Q: The target is a bacterial DUF2237 domain-containing protein: MRFAHRTPVRSIPLLAVAILAISCASSEPKATPTPDQTASACAAEPGTTCGPEPIHQARGDEQGQNILGETLAVCGTEPMTGYYRDGRCMTGADDRGVHVVCAEMTAEFLSFTKARGNDLSTPRPEYRFAGLKPGDRWCLCASRWREAHEAGLAPPVVVEATHLRALDFATARSLQTAATK

The starting minibinder is: MSENKFSDKEIEKIRKDFEKEVKKRKKFTKDQIKMIFYKAVAKILMSMPDDEEDEAKAFRKFLKKKAGKKGTLSQEDALEILLEFVEERRAQ

Predicted starting complex, target first:
């Protein structure tokens, strides 16, 4: 029996993807992946994708520009951030969470977003995620940044490292008001 | 002041930026046109703290209306959409 037990290729890794999505997600990872990953795979927010970044995928159609219209700067490397785990808040068609807002973590934001199902502070060693601390820079899901902004708890934004696509989710005024010095 | 309008000086710069960007491709998706707009105006919008209207949101609505269900647009159509929007929102 030589061809019996070909493992289905596409079933199990979604839990690993969902764990990274918890940095954007509203609830604990589900035991079973949903059939519609485009809407809710890693968060309650539509279009959120939360997989550990494996990425040799092409970056988006643009050369990565920030909300000043300039070359997108590095957000942070310790911890290593970005959907593609290259330190930049770059995005592409596969980035459902649109991880484009480079923010400097605050205790207030980390507590707020955890209470909303986006736990960024608890270590997840199985996914090599040490948890974020105040002062860490991270490429946030744009919708999670907007959620915090609407509550008056948005973390400061590193505008040079925030991708131009953030303007789909937040006004230029709100991002400017939150800008780091 | 409260309308997110562009001054004559700003429009002249934005027009040059649009013309430069649309020469880079023969066809454009709506998303690519949107990113051309954002690149040209984002710094201006961030420097206008009294802006009550979100010009990025307004452009997204305008672009959807003008492009309809087209998958791609020509250079001429892309440039026309971009220029028509900023002209409609000229201050004064």
């Amino acid at each position: 029996m030589r061809f019996a037990h070909r493992t289905p290729v596409r079933s199990i890794p979604l839990l690993a993807v969902a764990i990274l999505a918890i940095s954007c997600a509203s609830s604990e990872p589900k035991a079973t992946p949903t059939p519609d990953q485009t809407a809710s795979a890693c968060a309650a927010e539509p279009g959120t994708t939360c997989g550990p970044e494996p990425i040799h995928q092409a970056r988006g159609d643009e050369q990565g520009q920030n909300i000043l219209g300039e070359t997108l700067a590095v957000c942070g490397t310790e911890p290593m951030t970005g959907y593609y785990r290259d330190g930049r808040c770059m995005t592409g068609a596969d980035d459902r969470g649109v991880h484009v807002v480079c923010a400097e973590m605050t205790a207030e934001f980390l507590s707020f977003t955890k209470a909303r199902g986006n736990d960024l502070s608890t270590p997840r060693p199985e996914y090599r995620f040490a948890g974020l601390k105040p002062g860490d820079r991270w490429c946030l899901c744009a919708s999670r940044w907007r959620e915090a902004h609407e509550a008056g708890l948005a973390p400061p934004v590193v505008v040079e490292a925030t991708h131009l696509r953030a303007l789909d989710f937040a006004t230029a005024r709100s991002l400017q008001t939150a800008a780091t010095k | 002041m409260s309308e997110n309008k562009f001054s004559d000086k700003e429009i002249e710069k934005i027009r040059k930026d649009f013309e430069k960007e649309v020469k880079k491709r023969k066809k454009f998706t709506k998303d690519q046109i949107k990113m051309i707009f954002y690149k040209a105006v984002a710094k201006i919008l961030m420097s206008m703290p009294d802006d009550e209207e979100d010009e990025a949101k307004a452009f997204r609505k305008f672009l959807k209306k003008k492009a309809g269900k087209k998958g791609t647009l020509s250079q001429e159509d892309a440039l026309e959409i971009l220029l028509e929007f900023v002209e409609e929102r000229r201050a004064q």

How does it sit?

A: Mainly on its second helix. Met35, Tyr38, Ala42 and Met46 cover a hydrophobic patch around target Ile67, Leu68, Leu164 and Leu167. Binder Asp31, Lys34 and Lys43 form salt bridges with target Arg165, Asp168 and Glu70, respectively. All structures and outcomes here are computed, not measured.

Q: What comes of giving the binder threonine in place of Ser7 and asparagine in place of Lys23?

A: Predicted affinity increases, and this candidate becomes the parent sequence. Neither position, in a loop and the first helix respectively, steadily touches the target before or after, so contacts don't explain the gain.

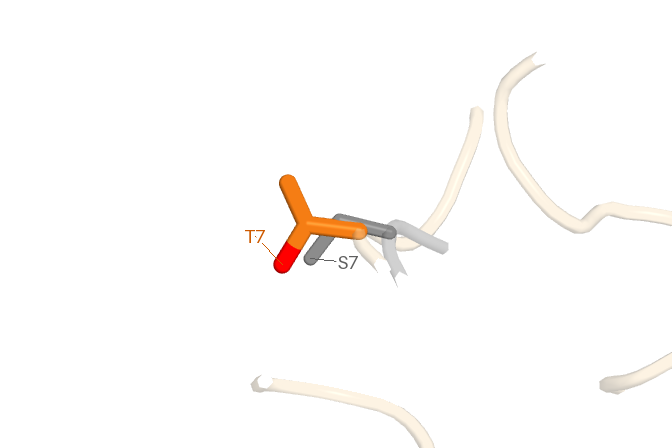
Threonine in place of Ser7, old side chain gray and new orange, with no target residues (otherwise blue) nearby. Only one of the repeated predictions is pictured each time, with dashes for its possible hydrogen bonds; some don't hold up in repeat predictions, and the text doesn't count them.

Q: And leucine in place of Phe28, with asparagine in place of Arg89?

A: The modelled interaction gets much weaker. Both positions lie outside the interface, yet the binder shifts, its Arg60 gaining a salt bridge to target Asp168. Contacts offer no clear cause.

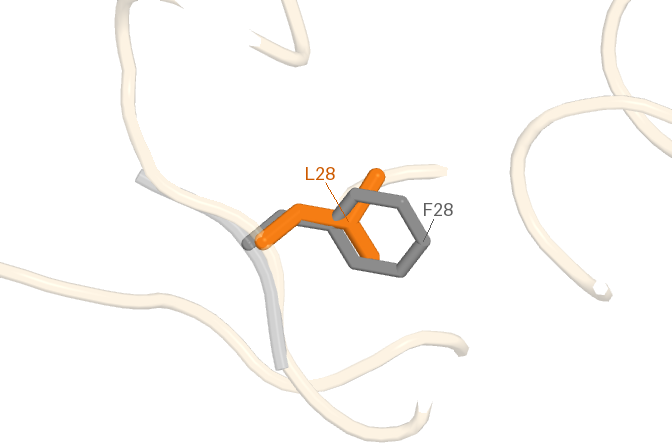
Leucine in place of Phe28, with the old binder laid onto the new pose.

Q: Aspartate in place of Ala42, lysine in place of Leu45 and leucine in place of Pro49?

A: They are predicted to destabilize the complex greatly, leaving no reliable pose. The originals only graze the target, but Ala42 faces its hydrophobic patch, where burying a charge is probably costly.

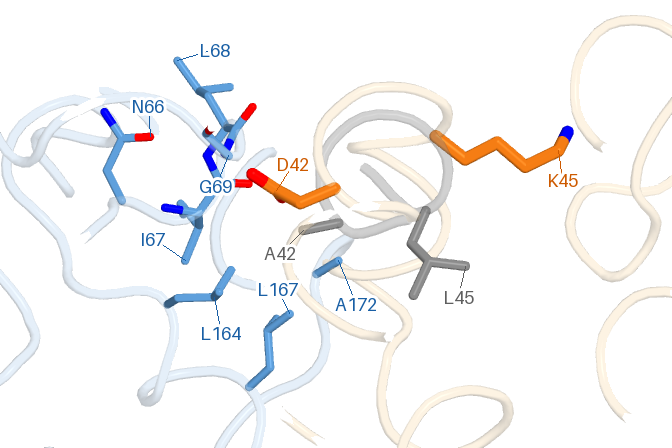
Aspartate in place of Ala42 and lysine in place of Leu45, overlaid near target Ile67 and Ala172.

Q: Aspartate in place of Tyr38, valine in place of Glu53 and lysine in place of Arg60?

A: Predicted affinity is far lower, and the placement uncertain. Tyr38 lies against target Leu164 and Leu167 and hydrogen-bonds to target Asp168, which aspartate might repel. Arg60's bond to the target Leu167 backbone may also suffer.

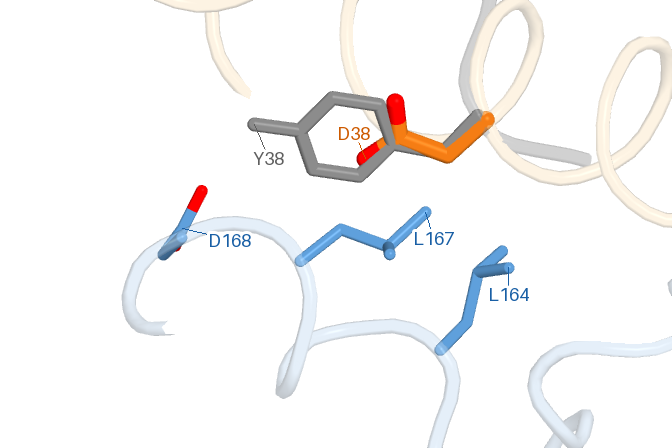
Aspartate in place of Tyr38, overlaid near target Leu164, Leu167 and Asp168.

Q: What about tyrosine in place of each of Asp31, Ala42 and Asp54?

A: Predicted affinity decreases sharply. Position 31 trades its salt bridge with target Arg165 for packing, Tyr42 meets target Leu68, and position 54 leaves target Thr171. The binder shifts, perhaps to fit the rings, and its Met46 loses target Leu68.

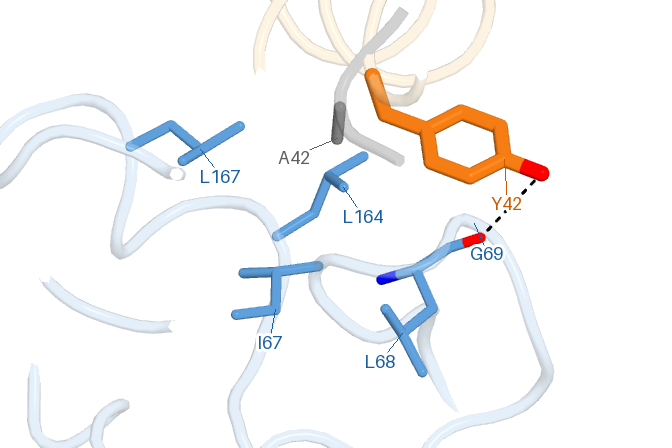
Tyrosine in place of Ala42, near target Ile67 and Leu68.

Q: Isoleucine in place of Lys43 and glutamate in place of Asp51?

A: The modelled interaction gets far weaker, with no dependable arrangement. Lys43 rests on target Leu68, and loop residue Asp51 forms a salt bridge with target Arg173. Glutamate keeps that charge but reaches farther; either mutation could be responsible.

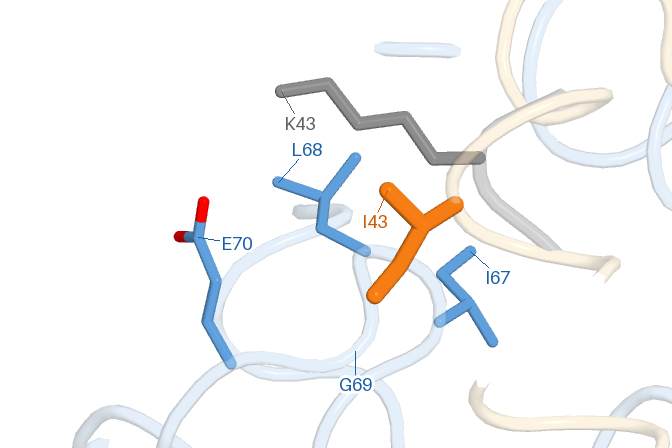
Isoleucine in place of Lys43, overlaid near target Leu68 and Glu70.

Q: Glycine in place of Asp31, glutamine in place of Ala42 and isoleucine in place of Pro49?

A: This candidate has much lower predicted affinity and cannot be placed reliably. Glycine removes the charge paired with target Arg165 and may loosen the helix, while glutamine may crowd the hydrophobic patch.

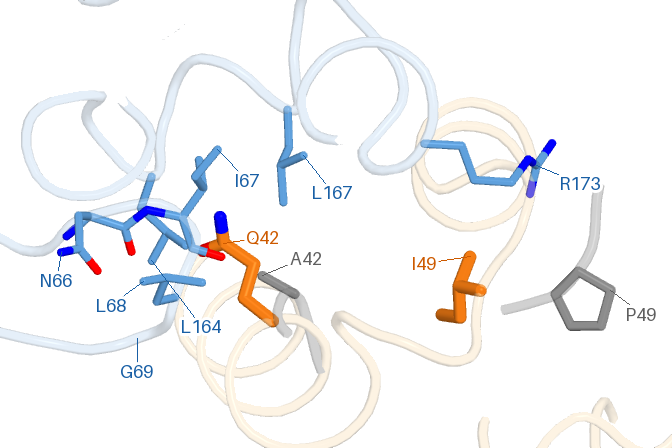
Glutamine in place of Ala42 and isoleucine in place of Pro49, overlaid near target Ile67 and Arg173.

Q: Glutamine in place of Asp51, isoleucine in place of Ala56 and leucine in place of Arg60?

A: Together they are predicted to destabilize the complex severely. In the third helix, Ile56 sits more fully against target Leu167, but position 60 loses its hydrogen bond to that residue's backbone. Position 51's salt bridge to target Arg173 also goes. The added packing apparently cannot compensate.

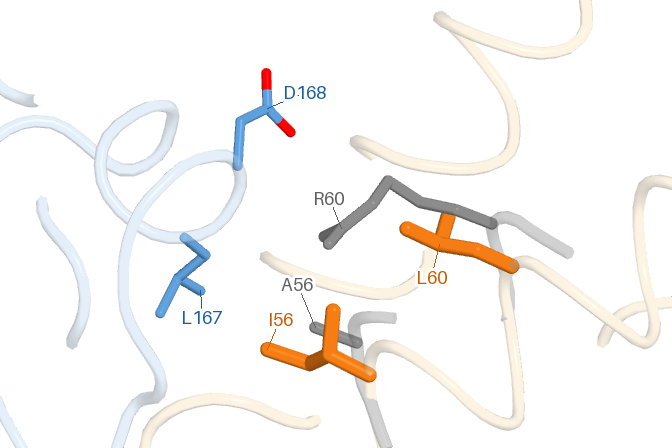
Leucine in place of Arg60 and isoleucine in place of Ala56, near target Leu167 and Asp168.

Q: Glutamine in place of Met46 and histidine in place of Asp54?

A: Predicted affinity decreases steeply, and no clear pose emerges. Met46 nestles among target Ile67, Leu68, Val159, Ala172 and Gln176, a mostly nonpolar pocket that probably suits an amide poorly. Asp54's contact with target Thr171 may matter too.

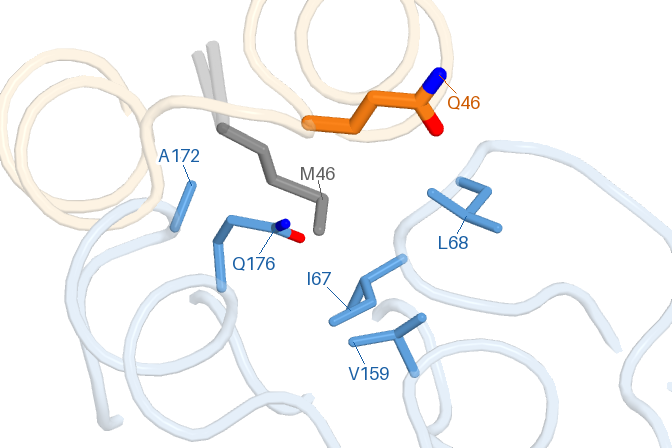
Glutamine in place of Met46, overlaid near target Ile67, Leu68 and Val159.

Q: Lysine in place of Tyr38 and tyrosine in place of Met46?

A: The modelled interaction gets much weaker, its geometry unresolved. Lysine could pair with target Asp168 but lacks a ring to cover the neighboring leucines, and tyrosine may be too rigid for methionine's pocket.

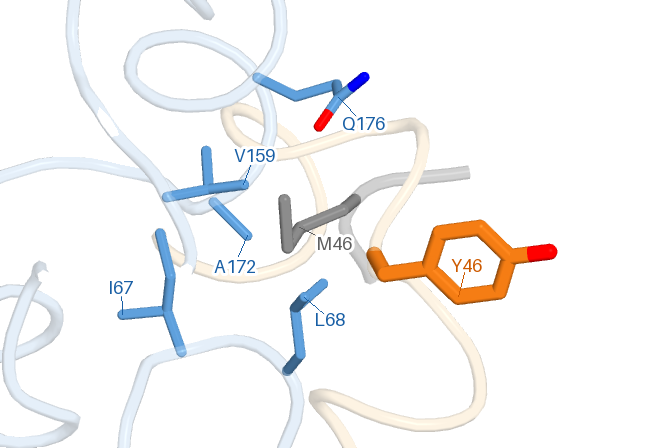
Tyrosine in place of Met46, overlaid near target Ile67, Ala172 and Gln176.

Q: Glutamate in place of Tyr38, lysine in place of Pro49 and glutamate in place of Asp51?

A: Predicted affinity is far lower, without a trustworthy pose. Repulsion is plausible: an acid replaces the partner of target Asp168, and a base replaces a proline that brushes target Arg173.

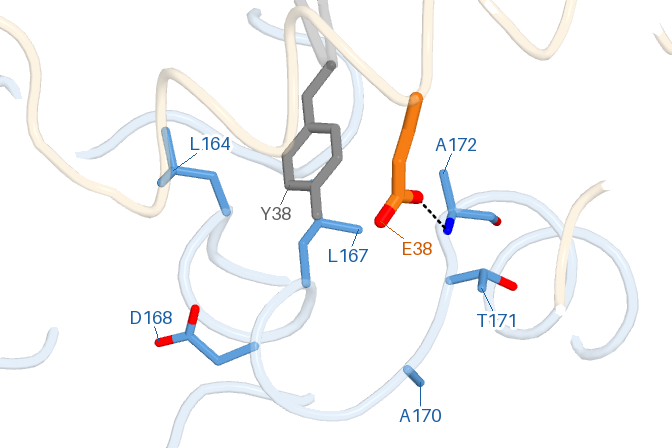
Glutamate in place of Tyr38, near target Leu164, Leu167 and Asp168.

Q: Phenylalanine in place of Leu45 and glutamine in place of Met46?

A: The pair is predicted to destabilize the complex greatly, leaving its arrangement in doubt. Leu45 only skims target Ala172, so suspicion falls again on a polar residue in methionine's pocket, though that mutation isn't isolated.

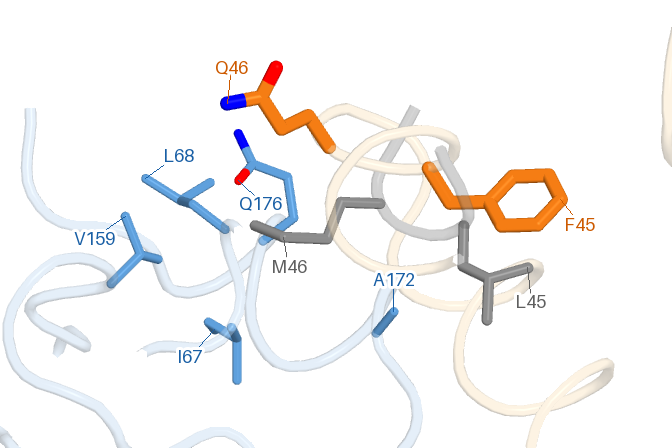
Glutamine in place of Met46 and phenylalanine in place of Leu45, overlaid near target Leu68 and Ala172.

Q: Valine in place of both Met35 and Ala56?

A: There is a large decrease in predicted affinity, and no settled placement. Met35 lies across target Leu164 and Arg165, while Ala56 just reaches target Leu167. Valine is shorter than methionine and suits helices less than either original, which may explain it.

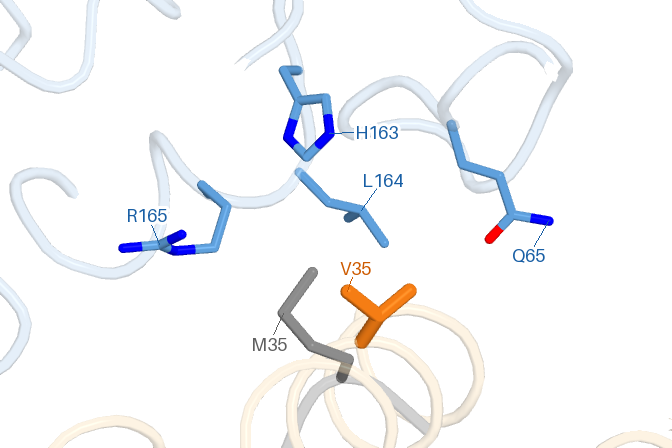
Valine in place of Met35, near target Leu164 and Arg165.

Q: Threonine in place of Ala42, glycine in place of Ser47 and lysine in place of Glu52?

A: The modelled interaction gets stronger, and all three mutations join the parent sequence. Where alanine made glancing contact, Thr42 fits against target Ile67, Leu68 and Leu164 and hydrogen-bonds to the Ile67 backbone. Its methyl and hydroxyl seem suited to a nonpolar patch with exposed backbone. Position 47 gains a backbone hydrogen bond to target Arg173, which binder Asp50 now also touches, while position 52 still makes no steady contact. No single mutation can take the credit.

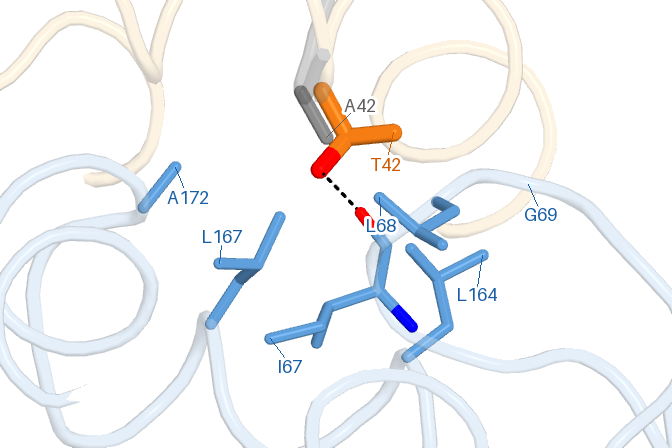
Threonine in place of Ala42, near target Ile67, Leu68 and Leu164.

Q: Glutamate in place of Lys43, isoleucine in place of Met48 and leucine in place of Arg60?

A: Predicted affinity is much lower, and the pose doubtful. Glutamate likely repels target Glu70, Lys43's salt-bridge partner. Leucine cannot supply arginine's hydrogen bond, and isoleucine might disturb Met48's backbone bond to target Arg173.

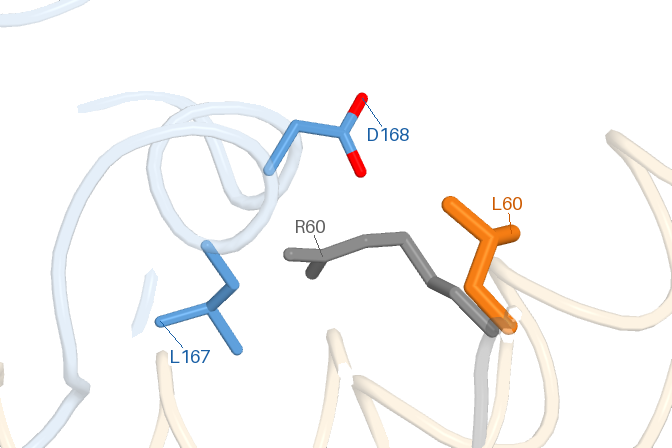
Leucine in place of Arg60, overlaid near target Leu167 and Asp168.

Q: Glutamate in place of Leu45 and serine in place of Met46?

A: The modelled interaction gets far weaker. Both positions lose touch with the target as the binder shifts. Its Thr42 and Lys43 leave target Leu68, and the salt bridge to target Glu70 breaks. Serine is probably too small and polar to anchor this end of the helix.

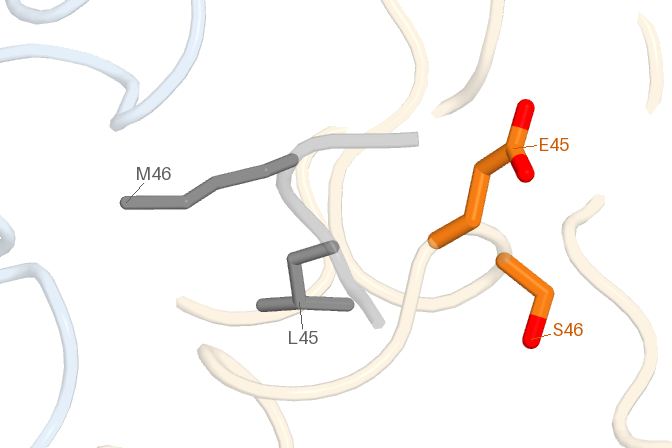
Serine in place of Met46 and glutamate in place of Leu45, with the old binder laid onto the new pose.

Q: Glutamate in place of Tyr38 and valine in place of Pro49?

A: Predicted affinity decreases greatly, with no convincing placement. Pro49 only brushes target Arg173, so losing tyrosine's packing and hydrogen bond seems the likelier cause.

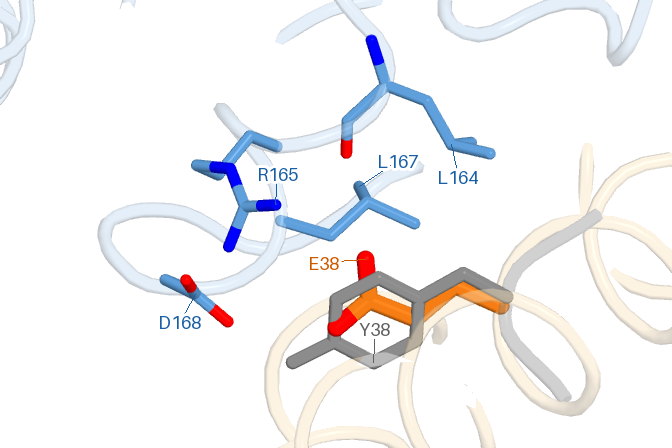
Glutamate in place of Tyr38, overlaid near target Leu164, Leu167 and Asp168.

Q: Which design comes out best?

A: The one carrying Thr7, Asn23, Thr42, Gly47 and Lys52. Its interface is confidently modelled, and its predicted affinity is far higher than the starting design's: MSENKFTDKEIEKIRKDFEKEVNKRKKFTKDQIKMIFYKAVTKILMGMPDDKEDEAKAFRKFLKKKAGKKGTLSQEDALEILLEFVEERRAQ

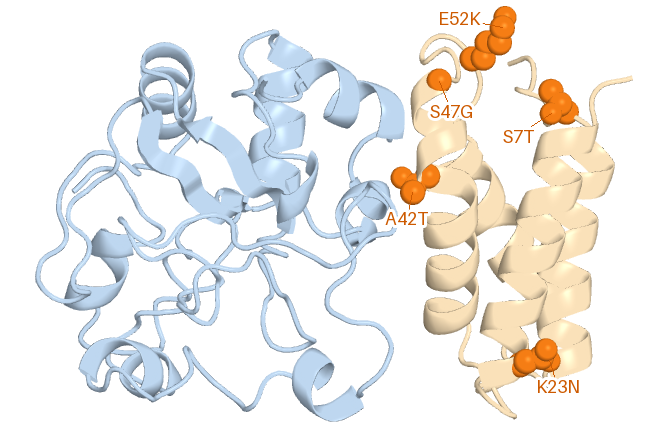
The final complex, target pale blue and binder pale orange, with changed side chains as orange spheres.

Q: What does this target want from a binder?

A: The predictions favor a helix covering its hydrophobic patch with flexible methionines at 35 and 46, tyrosine at 38 and compact threonine at 42. Around these, they favor Asp31, Lys34 and Lys43 opposite target Arg165, Asp168 and Glu70, Arg60 reaching the target Leu167 backbone, and the backbone at 47 and 48 bonding to target Arg173.

They disfavor charge at 38, polar or aromatic replacements at 46, charged or larger residues at 42, and replacing Arg60. Because every candidate combines mutations, each of these preferences remains an inference.